Reading a nanobody interface one substitution at a time

The starting design is a nanobody that rests its CDR2 and CDR3 loops against its target, a heavy-metal-associated domain-containing protein from Pseudomonadota. All structures here are computed, and every verdict on binding is derived from them rather than measured.

Target: MERHISDFLVHLDESLPPEDQCKLEDYVRQQPCVVGAGISVDNPHLMVIAYDSACGPAKDILYSIRDEGFRAEAIGF

Starting design: QVQLVESGGGLVQAGGSLRLSCAASGRTFSISAMGWFRQAPGKERESVAAIFRNSGVTHYADSVKGRFTISRDNSKNTVYLQMNSLKPEDTAVYYCAARLKGRPFDFDSFDYWGQGTQVTVSS

Folding the sequences together gives this model.
């Protein structure tokens, strides 16, 4: 099965301090099909997520963030 | 169904410290966050601190930031509230609370509640 690496942006209503940003990034990296996740240094409300779109849809990753309790929405999909 | 049992309350002088514990039992895998609320006599119950079960992200009321620390031990299904630099204004009944999965987090709204533990801070 061929890998297709894509990315998408997630907007978080919450403004997280650096320690919690790291915790959220680690949580997202542990989700299926995710190859990378990072919260913008310049805008801590924005997270870039890189994933294998052949593995699973971006929506599943978004919903795992919401299931944890974050008020999150995808931007650019 | 989730049961919550608080412990660690008591009487302490201003400037002192206390550590509250809350053990969860039952269907604990259904919990997405745990937290602490407090209610002083004649006042409305207010949110104090919360921690997300899986990520460990925390939330604090402005009145306790820098003084209180919430933490978790998922192997024991337990959350802790370390309260430092206590003030008479912190005197209240402290309630442990838990939030079920599947809802957006709301710092002021939780699904299950403990019986509460009294914290009294004297001058």
């Amino acid at each position: 099965m061929e890998r297709h690496i894509s990315d998408f942006l997630v907007h978080l209503d919450e403004s997280l301090p650096p320690e919690d940003q790291c915790k959220l990034e680690d949580y997202v990296r542990q989700q299926p099909c995710v190859v990378g996740a990072g919260i913008s240094v310049d805008n801590p409300h924005l997270m870039v997520i890189a994933y294998d779109s052949a593995c699973g849809p971006a929506k599943d990753i978004l919903y795992s963030i919401r299931d944890e309790g974050f008020r999150a929405e995808a931007i650019g999909f | 169904q989730v049961q919550l049992v608080e412990s660690g309350g008591g009487l302490v002088q201003a400037g002192g410290s206390l550590r509250l514990s809350c053990a969860a039992s039952g269907r604990t895998f259904s919990i997405s966050a745990m937290g602490w609320f407090r209610q002083a006599p004649g006042k409305e119950r207010e949110s104090v601190a919360a921690i997300f079960r899986n990520s460990g992200v925390t939330h604090y009321a402005d009145s306790v930031k820098g003084r209180f620390t919430i933490s978790r031990d998922n192997s024991k299904n337990t959350v802790y509230l370390q309260m430092n630099s206590l003030k008479p204004e912190d005197t209240a009944v402290y309630y442990c609370a838990a939030r079920l999965k599947g809802r957006p987090f709301d710092f002021d709204s939780f699904d299950y509640w403990g019986q509460g533990t009294q914290v009294t801070v004297s001058s």

Numbering runs sequentially along each chain, not by an antibody scheme. CDR2 lies against the target's helical residues Asp20, Lys23, Tyr27 and Glu68 and the loop residue Phe70, while CDR3 meets the target's Gly69 and Arg71. This is the first working design, the best so far, against which variants are compared. Substitutions are always in the binder.

Phe52 in CDR2 leans on the target's Glu68 and Phe70, and Phe105 in CDR3 makes backbone hydrogen bonds with its Gly69 and Arg71. Does Phe52Tyr/Phe105Leu do anything to binding?

Result: Yes, it is predicted to weaken it. No reliable pose emerges, and the added hydroxyl cannot be judged apart from the lost ring.

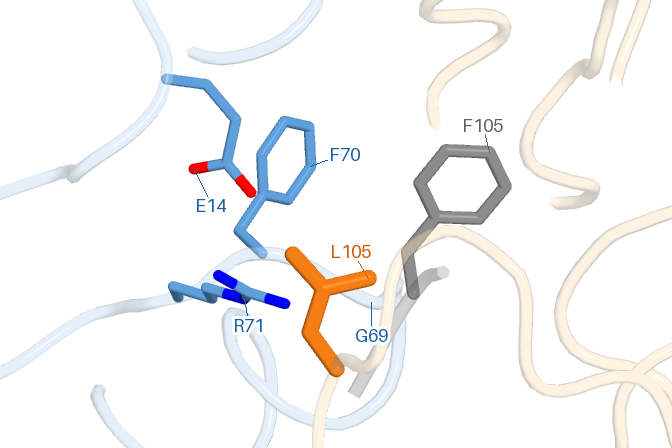
Phe105Leu near the target's Gly69, Phe70 and Arg71, with the old side chain gray, the new one orange and target residues blue. The close-ups each come from a single predicted structure, whose polar contacts are dashed; only those that persist from model to model count as bonds in the text.

Phe105 also rests against the target's Gly69. How does Phe105Pro alter recognition?

Result: Predicted recognition worsens, and the pose is uncertain. Proline lacks an amide hydrogen and restricts the backbone, which may disturb the hydrogen bonding here.

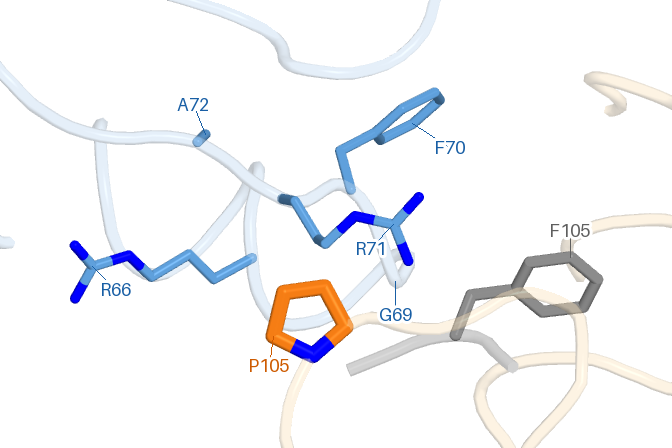
Phe105Pro near the target's Gly69, Phe70 and Arg71.

Asn54 in CDR2 touches the target's Tyr27 and hydrogen-bonds to its Glu68; Asp106 in CDR3 grazes its Arg71. Is Asn54Leu/Asp106Asn better, worse or the same?

Result: Worse, by prediction, with no dependable placement. Leucine puts hydrocarbon beside a carboxylate and asparagine removes a charge near an arginine; either could matter.

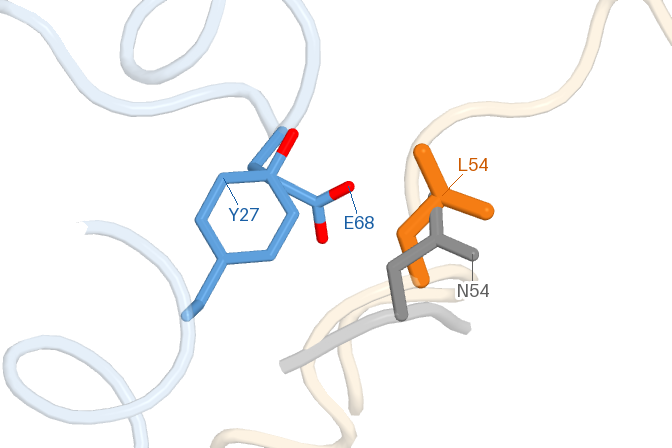
Asn54Leu beside the target's Tyr27 and Glu68.

Ser32 in CDR1 just reaches the target's Asp67 and Glu68, and Phe52 lies against its Glu68 and Phe70. Would Ser32Thr/Phe52Trp be a stronger or a weaker candidate?

Result: Weaker, the modelling suggests, without settling on a pose. Both side chains grow, so crowding at either site is possible.

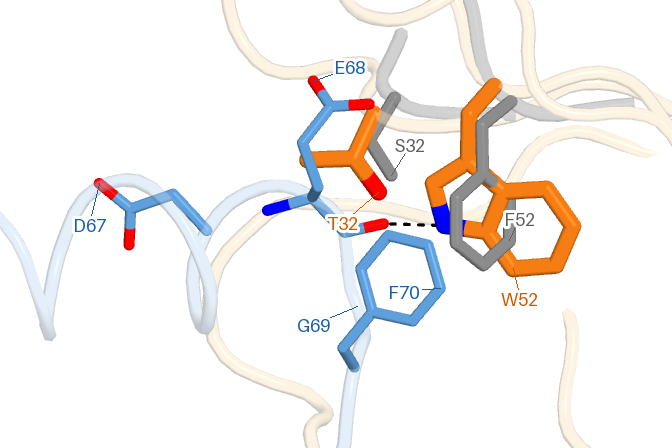
Ser32Thr/Phe52Trp near the target's Asp67, Glu68 and Phe70.

Arg53 in CDR2 brushes the target's Glu68, to which Asn54 hydrogen-bonds. What is Arg53Tyr/Asn54Asp likely to do to binding?

Result: It is expected to diminish it, and the pose is doubtful. Together the substitutions remove a positive charge and add a negative one beside a glutamate, which plausibly hurts.

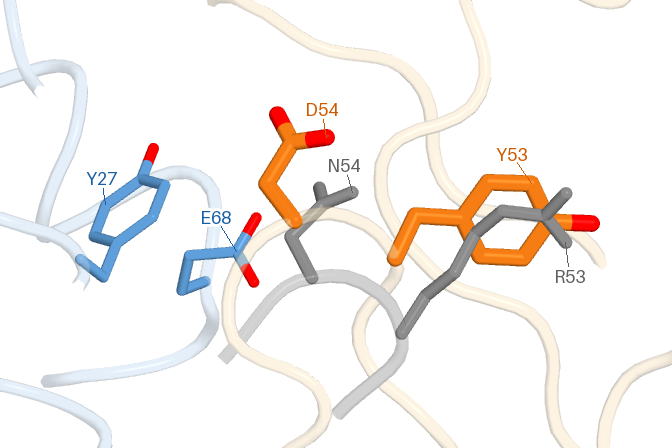
Arg53Tyr/Asn54Asp beside the target's Tyr27 and Glu68.

Ser32 has only glancing contact with the target's Asp67 and Glu68. Does Ser32Tyr reduce affinity?

Result: Yes, predicted affinity falls. No trustworthy pose is found; perhaps a ring cannot fit so near the target's helix.

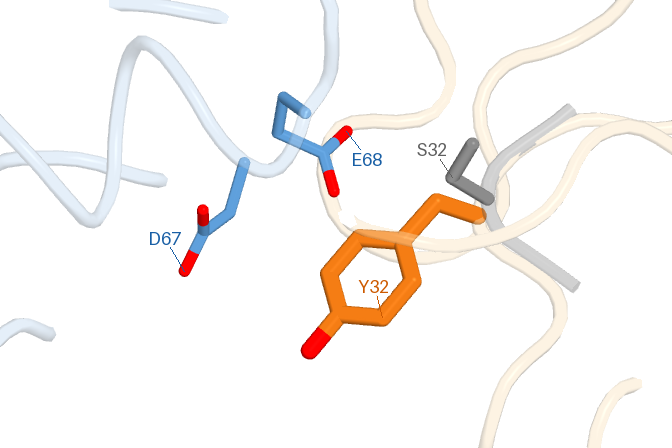
Ser32Tyr near the target's Asp67 and Glu68.

Ser55 in CDR2 touches the target's Tyr27 and hydrogen-bonds to its Glu68 through both backbone and side chain. Does Ser55Ile have any effect on binding?

Result: Yes, the model has it weakening, with the placement unresolved. Isoleucine has no hydroxyl to offer the carboxylate, a likely cost.

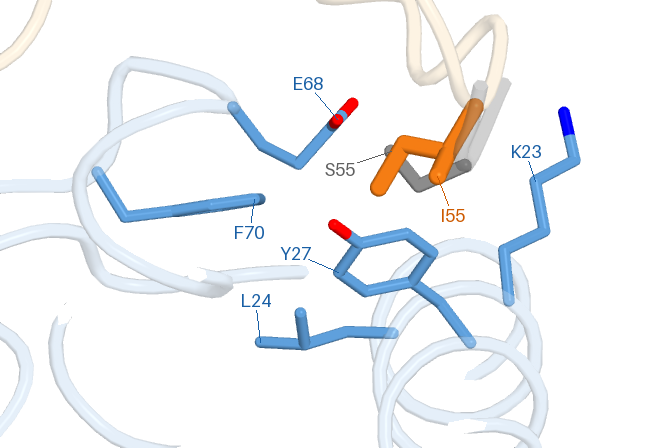
Ser55Ile among the target's Leu24, Tyr27 and Glu68.

Asn54 sits against the target's Tyr27 and Glu68. How does Asn54Phe change recognition?

Result: Recognition is predicted to worsen. Without a credible pose, nothing shows the new ring stacking on the tyrosine, and its bulk may obstruct the approach to the glutamate.

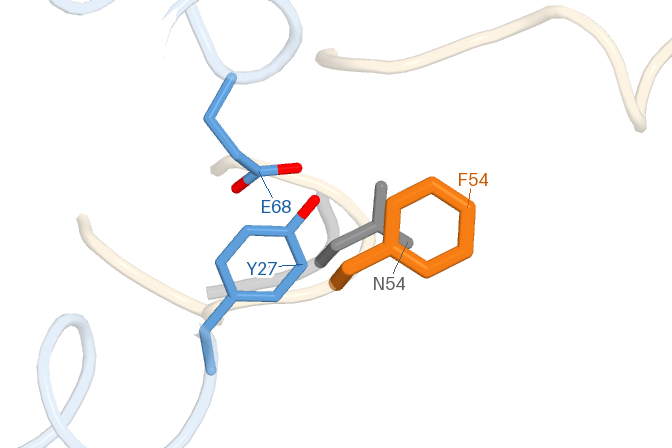
Asn54Phe beside the target's Tyr27 and Glu68.

The Ser55 hydroxyl bonds to the target's Glu68. Is Ser55Gly better, worse or the same as the working design?

Result: Worse, as computed, and not reliably docked. Glycine and isoleucine differ greatly in size but both lack the hydroxyl, suggesting that this group matters.

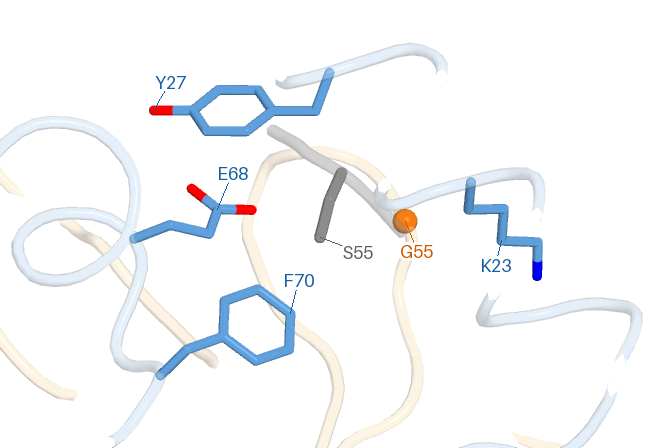
Ser55Gly, laid onto the working design's pose, near the target's Tyr27 and Glu68.

Phe52 contacts the target's Glu68 and Phe70. Would Phe52Trp alone make a stronger or a weaker candidate?

Result: Weaker, by prediction, with an uncertain pose. Tryptophan is a setback even without Ser32Thr, probably because there is no room for a larger ring.

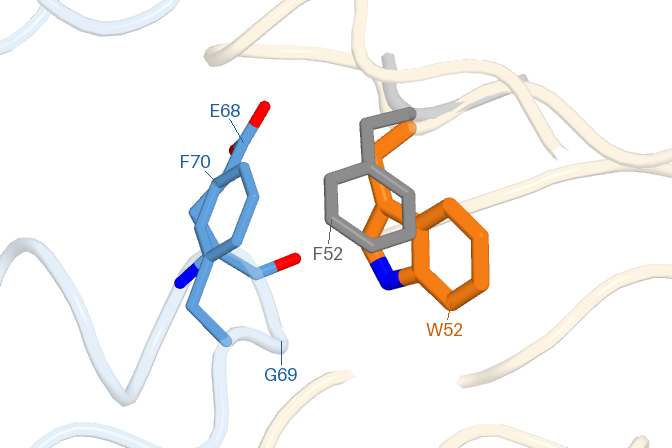
Phe52Trp, laid onto the working design's pose, near the target's Glu68, Gly69 and Phe70.

Asn54 offers a neutral amide to the target's Glu68. What is Asn54Glu likely to do?

Result: Modelled binding diminishes, and no clear pose forms. Like charges may repel, though neutral phenylalanine also fares poorly, so size could be the shared problem.

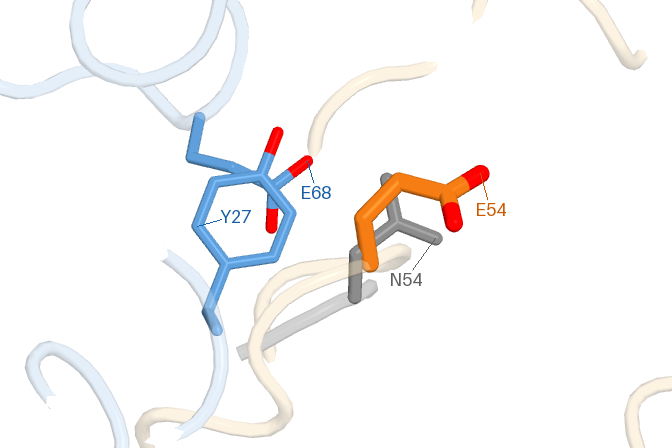
Asn54Glu beside the target's Tyr27 and Glu68.

Val57 in CDR2 nestles against the target's Asp20 and Phe70. Does Val57Tyr reduce affinity?

Result: Yes, it is predicted to, and the docking is unreliable. A long, rigid ring may not fit where valine does.

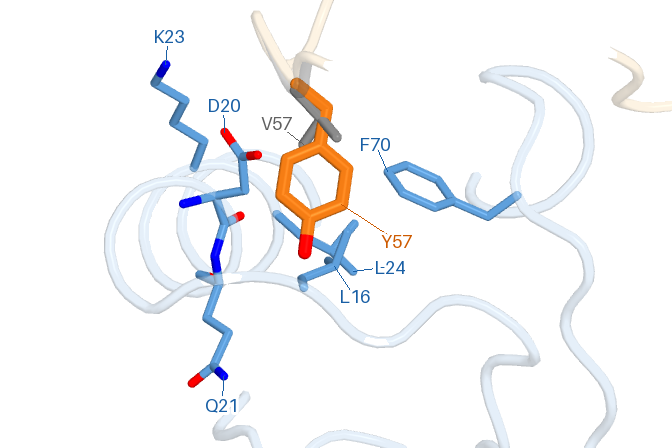
Val57Tyr, laid onto the working design's pose, near the target's Asp20, Leu24 and Phe70.

At that same spot by the target's Asp20 and Phe70, does Val57Phe do anything to binding?

Result: Yes, computed binding weakens, again without a firm pose. This points to the ring, rather than tyrosine's hydroxyl, as the difficulty.

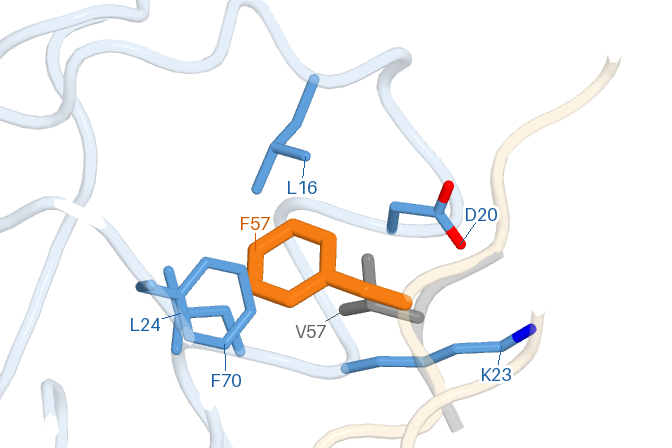
Val57Phe, laid onto the working design's pose, near the target's Asp20, Leu24 and Phe70.

Gly102 in CDR3 skims the target's Asp67. How does Gly102Glu alter recognition?

Result: Predicted recognition worsens, with the pose in doubt. So faint a contact explains little, although charge repulsion or lost loop flexibility is conceivable.

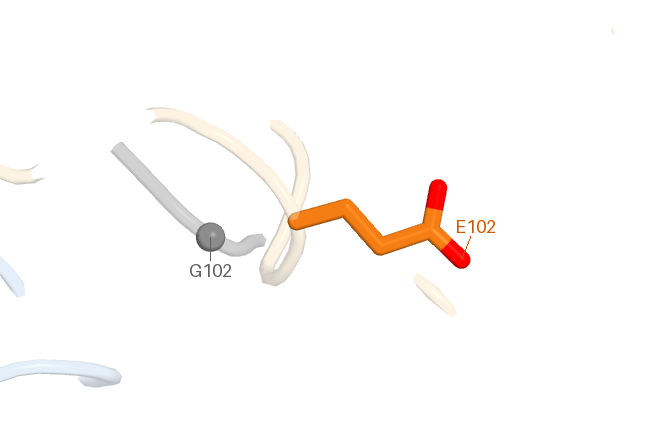
Gly102Glu, with no target residue close enough to be drawn.

Phe52 touches the target's Glu68 and Phe70, and Asn54 its Tyr27 and Glu68. Is Phe52Gly/Asn54Gly better, worse or the same?

Result: Far better, by prediction, and it becomes the working design. The pose shifts: Gly52 only brushes the target's Glu68, while Gly54 keeps a backbone hydrogen bond to it. The binder's Arg53 backbone now bonds to that glutamate too, and Ser32 meets the target's Asp67 and hydrogen-bonds to its backbone. The bond from the binder's Gly56 to the target's Lys23 is lost. Removing bulk probably lets the loop settle around the carboxylate, though neither substitution can be credited alone.

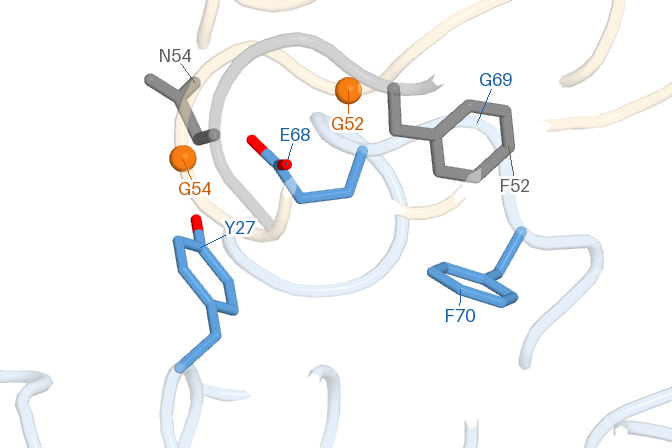
Phe52Gly/Asn54Gly near the target's Tyr27, Glu68 and Phe70.

In this new pose Ser55 still touches the target's Tyr27 and bonds to its Glu68. Would Ser55Thr be a stronger or a weaker candidate?

Result: Stronger, the model suggests, and it is carried forward. Thr55 keeps those contacts and adds the target's Leu24, while the binder's Phe107 gains contact with the target's Glu73. Threonine likely succeeds by retaining the hydroxyl while offering a methyl group to a hydrophobic neighbour.

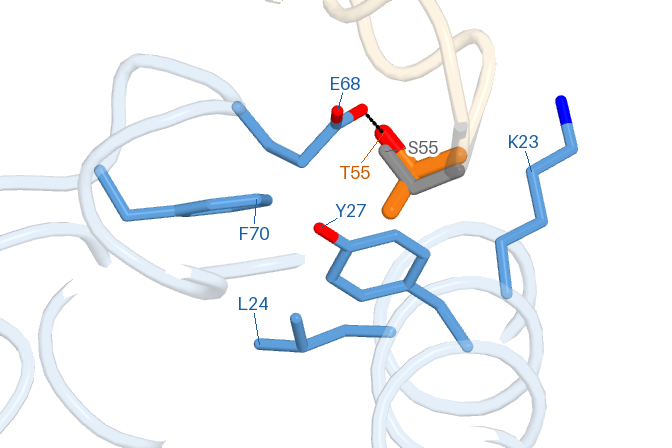
Ser55Thr among the target's Leu24, Tyr27 and Glu68.

Thr55 contacts the target's Leu24, Tyr27 and Glu68, and Asp108 in CDR3 forms a salt bridge with its Arg71. What is Thr55Tyr/Asp108Glu likely to do?

Result: Predicted binding diminishes sharply, and no convincing pose remains. Tyrosine carries its hydroxyl much farther out, and glutamate lengthens the salt-bridge partner. Either could spoil the geometry.

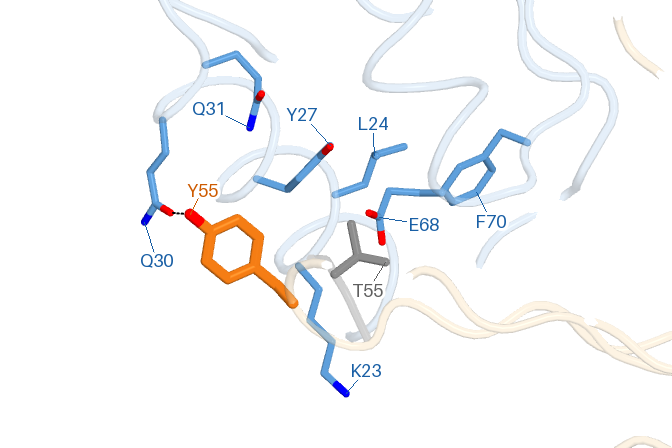
Thr55Tyr among the target's Leu24, Tyr27 and Glu68.

Val57 now rests on the target's Asp20, Lys23 and Phe70. Does Val57Ile reduce affinity?

Result: No, predicted affinity rises, and this becomes the working design. Ile57 keeps those neighbours and also reaches the target's Leu24. One extra carbon seems to fill the space well, whereas the rings, tried before the pose shifted, may have been too large.

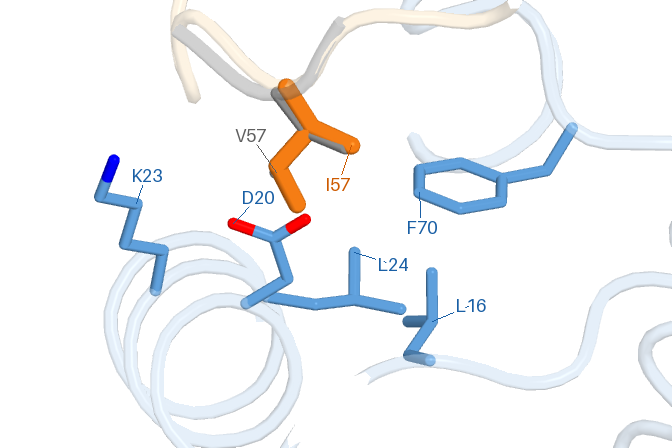
Val57Ile among the target's Asp20, Lys23, Leu24 and Phe70.

Ser32 hydrogen-bonds to the backbone of the target's Asp67, and Arg53 uses its own backbone to bond to the target's Glu68. Does Ser32Ala/Arg53Trp do anything to binding?

Result: Yes, it is predicted to weaken it. Ala32 still touches the target's Asp67 but loses the hydrogen bond, and a backbone bond from the binder's Ala33 to that residue also disappears. Trp53 retains its backbone bond. The contacts point toward position 32, but the lost arginine charge may contribute.

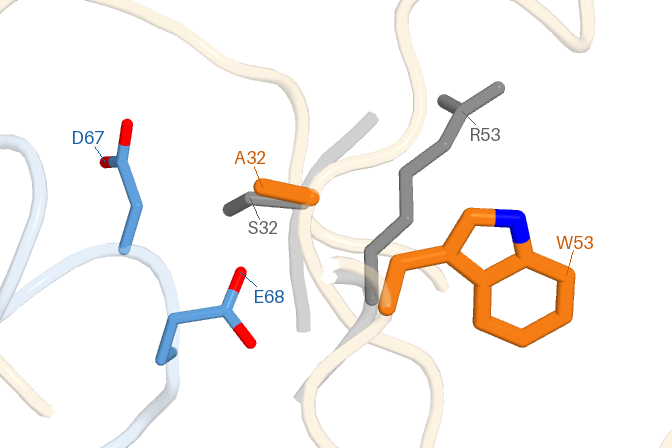
Ser32Ala/Arg53Trp near the target's Asp67 and Glu68.

The best design overall is Phe52Gly/Asn54Gly/Ser55Thr/Val57Ile, predicted to be far better than the start and modelled with a confident interface.

Final design: QVQLVESGGGLVQAGGSLRLSCAASGRTFSISAMGWFRQAPGKERESVAAIGRGTGITHYADSVKGRFTISRDNSKNTVYLQMNSLKPEDTAVYYCAARLKGRPFDFDSFDYWGQGTQVTVSS

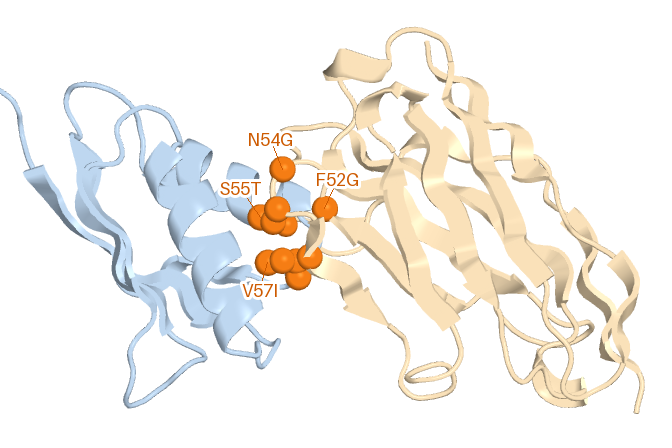
The whole final complex, target pale blue and binder pale orange, with side chains that differ from the start as orange spheres.

The predictions favor a compact CDR2 that surrounds the target's Glu68 with hydrogen bonds from the backbone of binder positions 53 to 55 and a small hydroxyl side chain at 55. Glycines at 52 and 54, taken together, appear to make room. Beside this polar core, threonine at 55 and isoleucine at 57 reach the target's Leu24, with the isoleucine also covering its Phe70.

Around them, the binder's Ser32, Ala33 and Gly102 bond to the target's Asp67, and His59 bonds to the backbone of the target's Glu68. In CDR3, Pro104 meets the target's Tyr63, Phe107 lies on its Arg66 and Arg71, and Asp108 pairs with that Arg71. Most of these supporting residues are not varied alone, so their individual worth is uncertain.

The modelling argues against rings at 32 and 57, a larger ring at 52, bulky or acidic side chains at 54, losing the small hydroxyl side chain at 55, glutamate at 102 and proline at 105. What it favors is a close backbone approach to the target's acidic helix end, with modest hydrophobic additions that leave the hydrogen bonds intact.